Designing a nanobody against a Prosthecobacter MOSC domain-containing protein

Target sequence: MPVLEAIYIAPARGQPMQRVERVVAMAGQGLVGDRYAAGLGYYSGRYDCEVTLIEAEVLESVAGEDHLPVLEGQHRRNLVTRGLDLRSLQGQRLKIGEVLLEYHRPRPPCDYLQRITQPGMTKALGRGAGIGMRVICGGLLREGMVINVEETASFTRWLP

Starting nanobody: QVQLAETGGGLVQPGGARTLSCAASESISNFEIMGWYRQAPGKPRELVAEITSGGSTVYGDSLKGRFTISRDNAANTVNLQMNNLAPEDTALYYCNAARFTPGRHPEYWGQGTQVTVSS

Folding the sequences together gives this model.
């Protein structure tokens, strides 16, 4: 079963990511205490990056094969998953307890990530740098929760 | 200083029921999460139940649907209804509360209330 292996938040841009055992997800906003959730109000949804996810398998590969320090939140993603192919989730939702997340877009690594870590980080992560999701239903997230993949709950387009 | 006070513990027979209450020294609306943990002698502390200020709940894996957490805003308490109690439920039950703000995640713990299920 896919699981939520780790949770990271940062209080502001440029601040280190901190691992937490639990966090509250807020619909339309992100994770309480995280830099993205601090933008309540007019900017809600402006950047469309409420929660970010990355695979533990990618992090282990980068740490072991590229010898880069990514296992302690240097990747700057909120949720570390195990046993889940994040790149295949387009059009899908994730249910984690009562929390419902919806796929939004790929999240390639940016130059900022490389500047605050090490040369080669952007290249090592590549397409494995994770995805962004929106919080559709809020609730509590804890490390170790099972992740269930669900189809996006929207109308099914029929062909004429 | 935030203080959490647990009540409702004691001795109960197998199959019995109990309600634990956690009162806070300030409004429970000030905490994003409140909940209950338990610790039996010689075992690690484990999650029993948590509830967010928005009413979302999480339960520990071993409870088999026997426990219900709720908020009582009028009484300013968070309550744990425990049904069909068994000897494995014997433990010290702690109230926990957490605030989450950017950069800070303070947690607060009560002193615990003992629940003992006689064999």
């Amino acid at each position: 079963m896919p699981v939520l292996e780790a949770i990271y938040i940062a209080p502001a841009r440029g601040q280190p990511m901190q691992r937490v055992e639990r966090v509250v997800a807020m619909a339309g906003q992100g994770l309480v205490g995280d830099r993205y959730a601090a933008g309540l109000g007019y900017y809600s949804g402006r950047y469309d990056c409420e929660v970010t996810l990355i695979e533990a398998e990618v992090l282990e590969s980068v740490a072991g094969e590229d010898h880069l320090p990514v296992l302690e939140g240097q990747h700057r993603r909120n949720l570390v998953t195990r046993g889940l192919d994040l790149r295949s989730l387009q059009g899908q939702r994730l249910k984690i307890g009562e929390v419902l997340l919806e796929y939004h877009r790929p999240r390639p690594p940016c130059d900022y990530l490389q500047r605050i870590t090490q040369p080669g980080m952007t290249k090592a992560l590549g397409r494995g740098a994770g995805i962004g999701m929106r919080v559709i239903c809020g609730g509590l997230l804890r490390e170790g929760m099972v992740i269930n993949v669900e189809e996006t709950a929207s109308f099914t387009r029929w062909l004429p | 200083q935030v203080q959490l006070a647990e009540t409702g513990g004691g001795l109960v027979q197998p199959g019995g029921a109990r309600t634990l209450s956690c009162a806070a020294s300030e409004s429970i609306s000030n905490f994003e999460i409140m909940g209950w943990y338990r610790q039996a002698p010689g075992k690690p502390r484990e999650l029993v139940a948590e509830i967010t200020s928005g009413g979302s709940t999480v339960y520990g894996d071993s409870l088999k649907g026997r426990f219900t957490i709720s908020r009582d805003n009028a009484a300013n308490t968070v309550n744990l209804q425990m049904n069909n109690l068994a000897p494995e439920d014997t433990a010290l039950y702690y109230c926990n509360a957490a605030r989450f703000t950017p950069g800070r995640h303070p947690e607060y713990w009560g002193q615990g209330t003992q629940v003992t299920v006689s064999s």

The site on this MOSC domain-containing protein combines two arginines, R22 and R142, with hydrophobic residues including I9, V20, V23, V24, V32 and L140. The arginines lie in strands, while E98 sits in a nearby loop. The nanobody approaches with all three CDRs and some framework residues. Numbering is sequential along each chain, without an antibody scheme. All structures and binding outcomes here come from computation rather than measurement. Each design modifies the working design, the best so far, which is initially the starting nanobody.

Design 1. The binder is modified through S to Y at position 56 and T to H at position 57, and its predicted affinity falls sharply. In CDR2, S56 hydrogen-bonds to target E98 and rests against G139, while T57 only grazes E98. The variant cannot be placed reliably. Two rings may crowd this edge, though their effects cannot be separated.

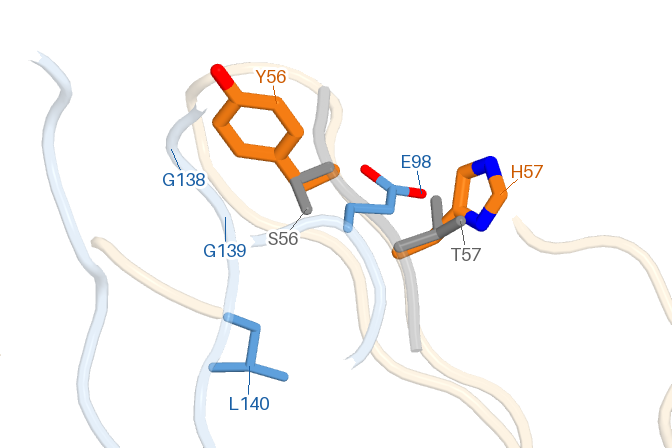
S to Y at 56 and T to H at 57 near target E98, G139 and L140, with old side chains gray, new ones orange and target residues blue. Each close-up shows one of several predicted models, with close polar atoms joined by dashes; the text counts only contacts that most of the models share.

Design 2. With E to R at position 32 and S to E at position 56, the nanobody is expected to prove a far inferior binder. Binder E32, in CDR1, originally lies against target V32. No dependable pose emerges, but repulsion is plausible at both positions: E56 would face target E98, and R32 adds positive charge near an arginine-bearing site.

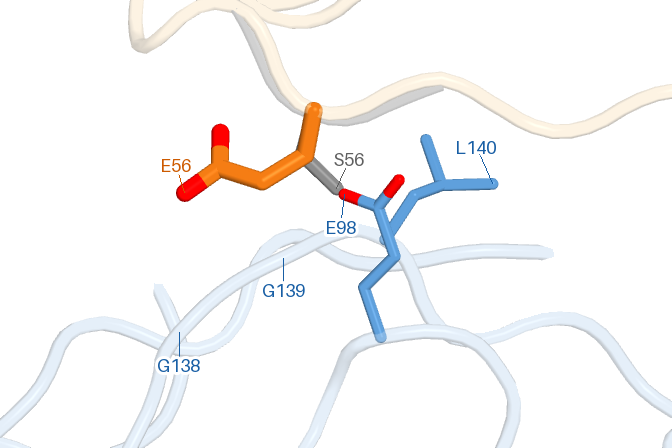
S to E at 56, laid onto the earlier pose, beside target E98, G139 and L140.

Design 3. The interaction between the target and the variant with E to H at position 50 is predicted to suffer badly. E50, in CDR2, forms salt bridges with both target R22 and R142 and touches L140. The variant's placement is uncertain. A mostly neutral histidine cannot replace that charge pairing, which probably explains the loss.

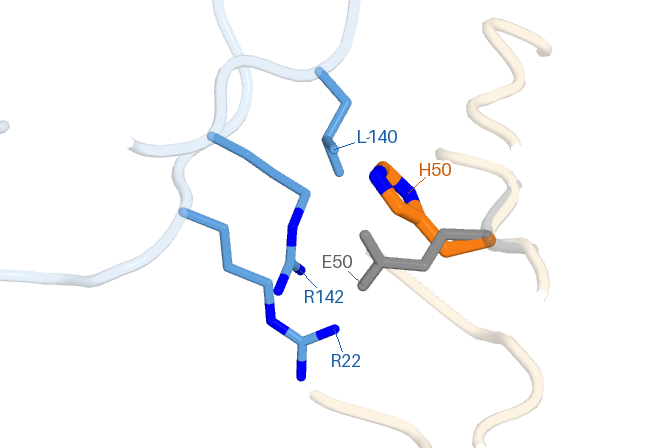
E to H at 50, laid onto the earlier pose, with target R22, L140 and R142.

Design 4. Once S to T at position 56 and N to G at position 96 are adopted, the binder is modelled to bind much more loosely. No trustworthy pose is found. Glycine cannot keep the side-chain hydrogen bond from N96, in CDR3, to target R22, and threonine adds a branch near G139. Either could be responsible, and the starting nanobody remains the working design.

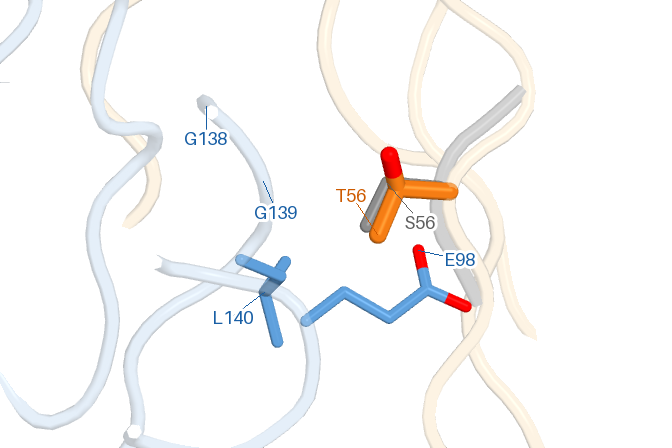
S to T at 56, laid onto the earlier pose, near target E98, G139 and L140.

Design 5. With F to Y at position 100 and E to D at position 107, both in CDR3, the binder likely ranks above the working design in predicted binding. F100 lies against target R22, V23 and V32, whereas Y100 here keeps only V32. The shorter D107 preserves the salt bridge to R22. These contacts do not explain the gain. Both changes are carried forward.

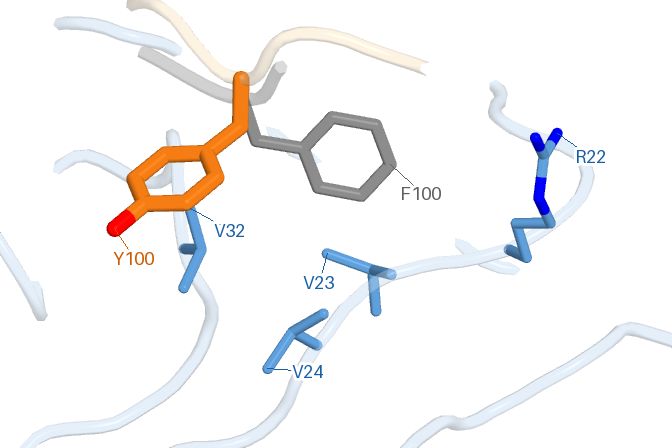
F to Y at 100, with target R22, V23, V24 and V32.

Design 6. Through S to A at position 56 and P to T at position 106, the binder's predicted affinity rises. Alanine gives up the hydrogen bond to target E98 and only brushes E98, G139 and L140, while binder E50 loses some packing against R22. Neither residue at 106, in CDR3, contacts the target steadily. The serine's bond is evidently dispensable, but the source of the gain is unclear. Both changes join the working design.

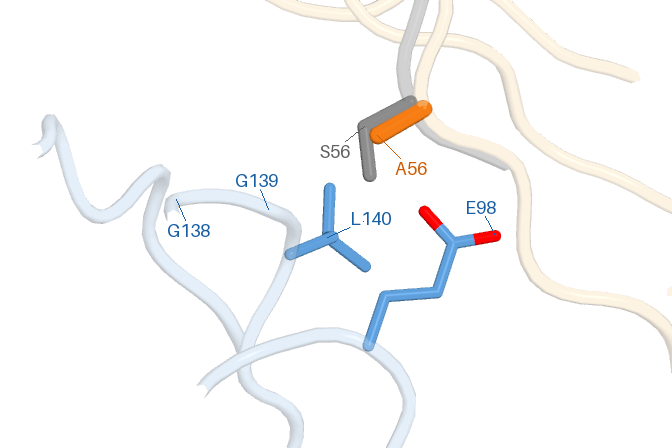
S to A at 56, beside target E98, G139 and L140.

Design 7. With I to V at position 33 and Y to P at position 100 installed, the model expects a much poorer binder. I33, in CDR1, spans target R22, V24 and L140. In the current working design, Y100 hydrogen-bonds to the R22 backbone and contacts V23 and V32. The variant has no reliable pose; shortening both side chains may leave too little surface to seat it.

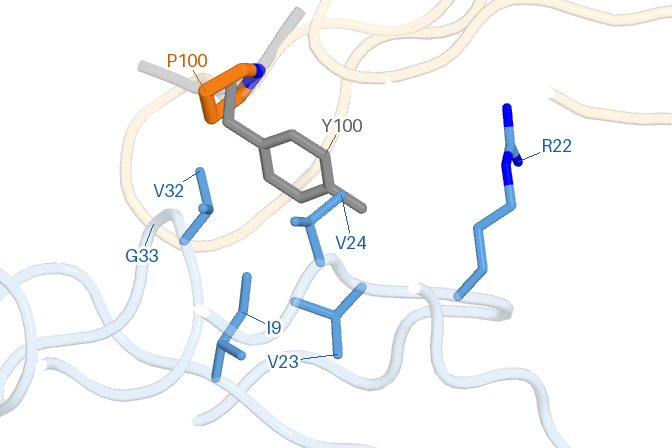
Y to P at 100, with target I9, R22, V23, V32 and their neighbours.

Design 8. For the variant with T to A at position 52 and N to D at position 96, the computed interaction suffers greatly. A52, in CDR2, keeps the threonine's contact with target L140, and D96 turns a hydrogen bond with R22 into a salt bridge. Binder Y37 also gains a hydrogen bond to R22, and E50 gains packing against R142. The contacts do not account for the loss, although a third acid around R22 might repel E50 and D107.

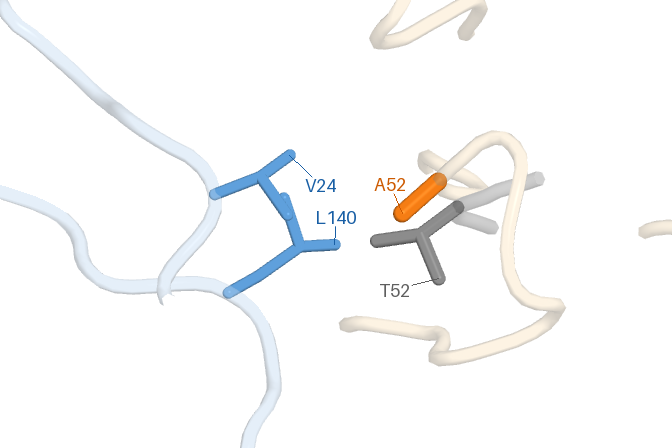
T to A at 52, with target V24 and L140.

Design 9. Once A to T at position 56 is adopted, the binder is predicted to hold the target more loosely. Threonine presses against target E98 and G139, which alanine only skims. This isolated change suggests that a branched side chain fits this edge poorly, despite touching more of it.

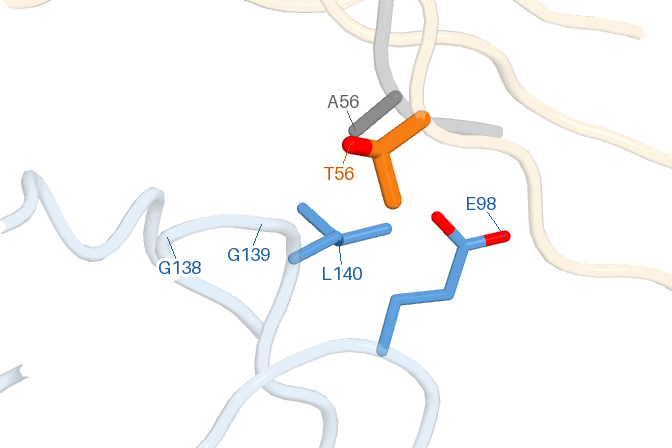
A to T at 56, near target E98, G139 and L140.

Design 10. With D to W at position 107, the binder likely ranks far below the working design in computed binding. The aspartate's salt bridge to target R22 is no longer possible, and the variant finds no convincing placement. Lost charge and the bulky indole may both contribute.

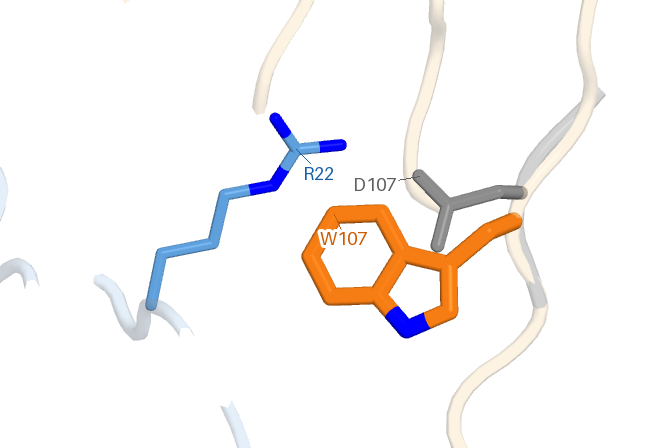
D to W at 107, beside target R22.

Design 11. The binder is altered through Y to F at position 100 and H to R at position 105, and its predicted affinity drops steeply. The pose is unresolved. Phenylalanine lacks the tyrosine's hydroxyl, though the starting nanobody accommodates it. H105, in CDR3, lightly touches target V20 and R22, so an arginine there could be repelled by R22. Neither change is isolated.

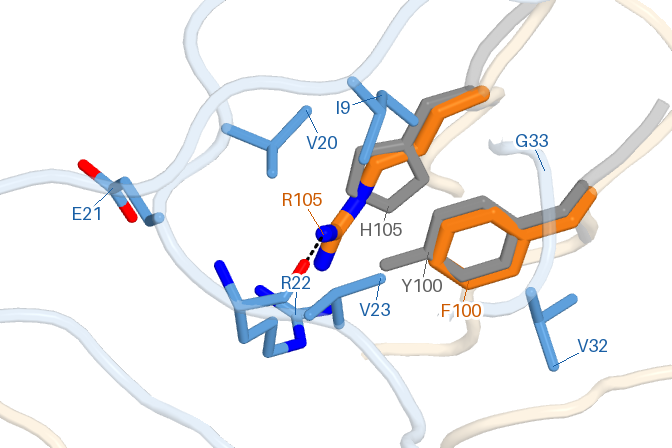
Y to F at 100 and H to R at 105, with target V20, R22, V23 and V32.

Design 12. With H to V at position 105 installed, the nanobody is predicted to prove a far superior binder. Valine settles against target V20, replacing the histidine's glancing contacts, and binder T52 gains contact with V24. A compact nonpolar side chain seems to suit this hydrophobic spot. This becomes the working design.

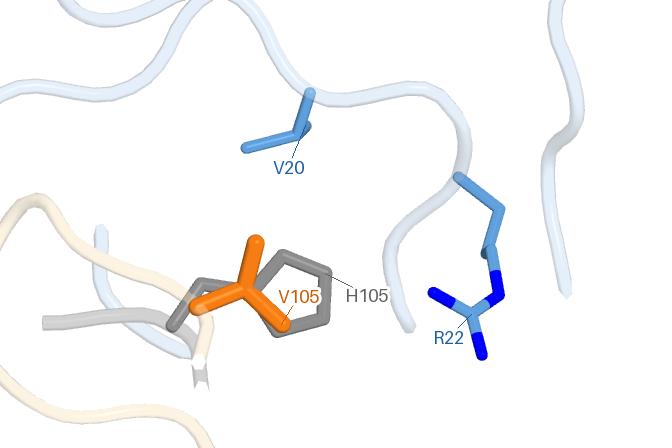
H to V at 105, with target V20 and R22.

Design 13. The modelled interaction of the variant with Y to L at position 100 and V to L at position 105 suffers severely. Y100 by now reaches target I9, V23, V32 and the R22 backbone; leucine contacts only V32 and G33. L105 leans on R22 instead of V20. Binder P102 also loses its contact with target P11, and binder G103 its backbone hydrogen bond with G33, suggesting that CDR3 has shifted.

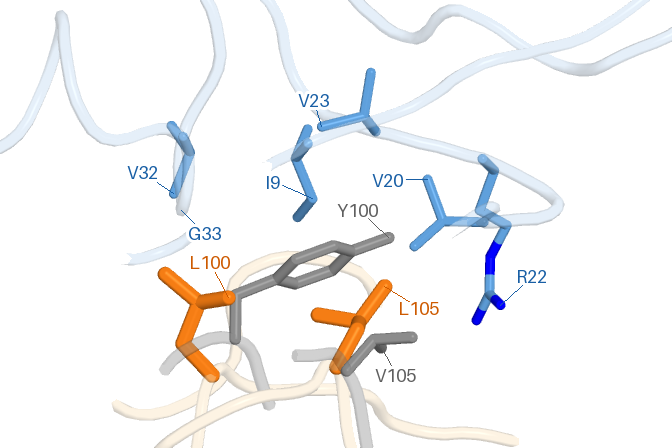
Y to L at 100 and V to L at 105, with target I9, V20, R22, V32 and G33.

Design 14. Once E to L at position 32 and A to G at position 56 are adopted, predicted binding is much looser. L32 keeps target V32 and adds V24, but G56 loses the alanine's contact with G139 and scarcely reaches E98. Binder Y100 also loses I9. The extra hydrophobic contact does not rescue the pair, and either change could be at fault.

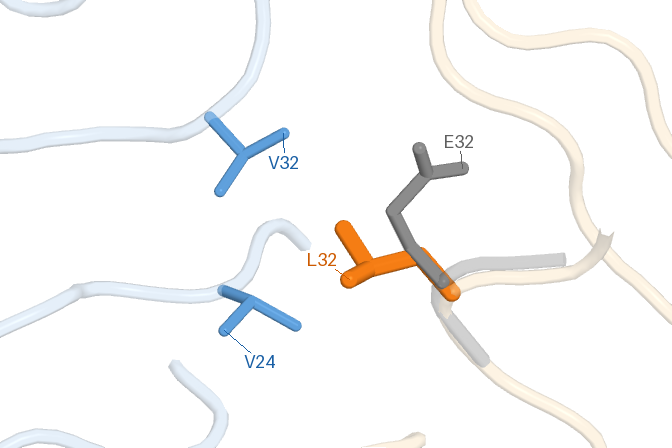
E to L at 32, with target V24 and V32.

Design 15. With Y to P at position 100 alone, the binder likely ranks below the working design in predicted affinity. Proline retains target V32 but loses I9, V23 and the hydrogen bond to the R22 backbone. Binder E32 and T52 also lose their contacts with V32 and V24, respectively. The tyrosine's reach probably helps seat the neighbouring loops too.

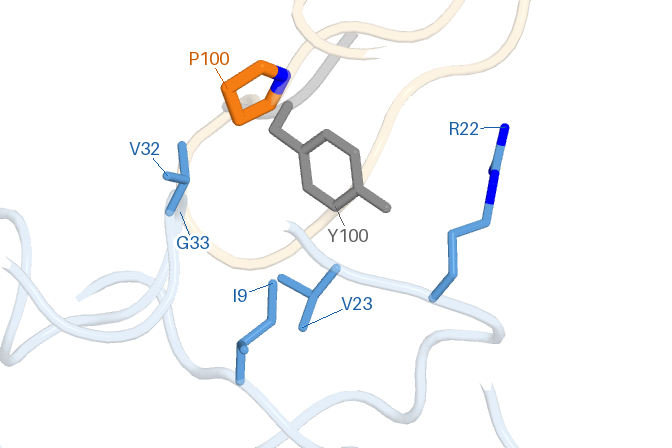
Y to P at 100, with target I9, R22, V23, V32 and G33.

Design 16. Through N to M at position 96 and D to S at position 107, the binder's computed affinity falls. Methionine lies against target R22 without the asparagine's hydrogen bond, and serine makes only faint contact where aspartate forms a salt bridge. Together the changes remove two polar partners of R22, a likely cause.

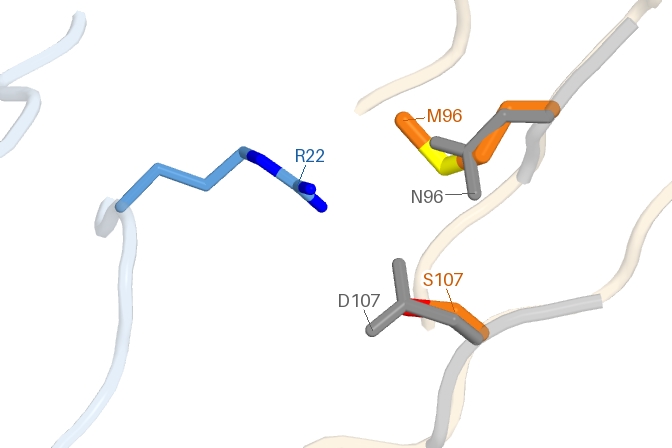
N to M at 96 and D to S at 107, beside target R22.

The best overall is design 12, with a confidently modelled interface and predicted binding far above the start. It carries A56, Y100, V105, T106 and D107.

Final nanobody: QVQLAETGGGLVQPGGARTLSCAASESISNFEIMGWYRQAPGKPRELVAEITSGGATVYGDSLKGRFTISRDNAANTVNLQMNNLAPEDTALYYCNAARYTPGRVTDYWGQGTQVTVSS

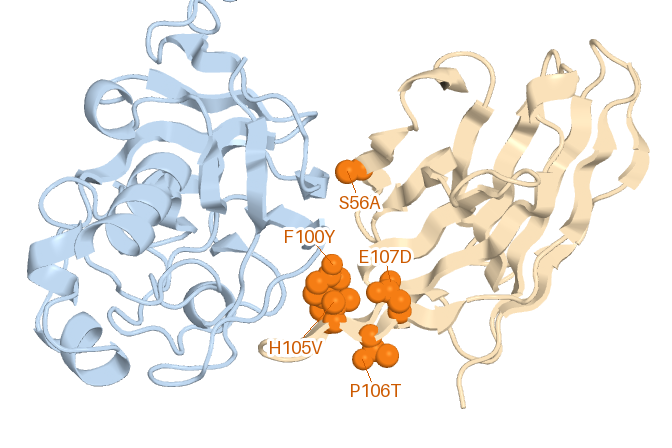
The whole final complex, with the target pale blue, the binder pale orange and side chains that differ from the start as orange spheres.

The predictions favor a binder that gives the target's arginines acidic and polar partners. Binder E50 bridges R22 and R142, D107 pairs with R22, and N96 hydrogen-bonds to it. Framework Y37 and L47 meet R142. Around this centre they favor well-fitted packing: a compact valine at 105 on target V20, tyrosine at 100 across I9, V23 and V32, and a small alanine at 56 beside G139. Binder I33, T52 and V58 cover L140, while P102 and G103 hold CDR3 against P11 and G33.

The predictions disfavor removing the acid at 50 or 107, placing proline at 100, or enlarging 56 to threonine. On weaker evidence from paired changes, they also disfavor arginine at 32 or 105, another acid at 96, leucine at 100 or 105, and tyrosine, glutamate or glycine at 56. Added contacts alone do not ensure stronger predicted binding.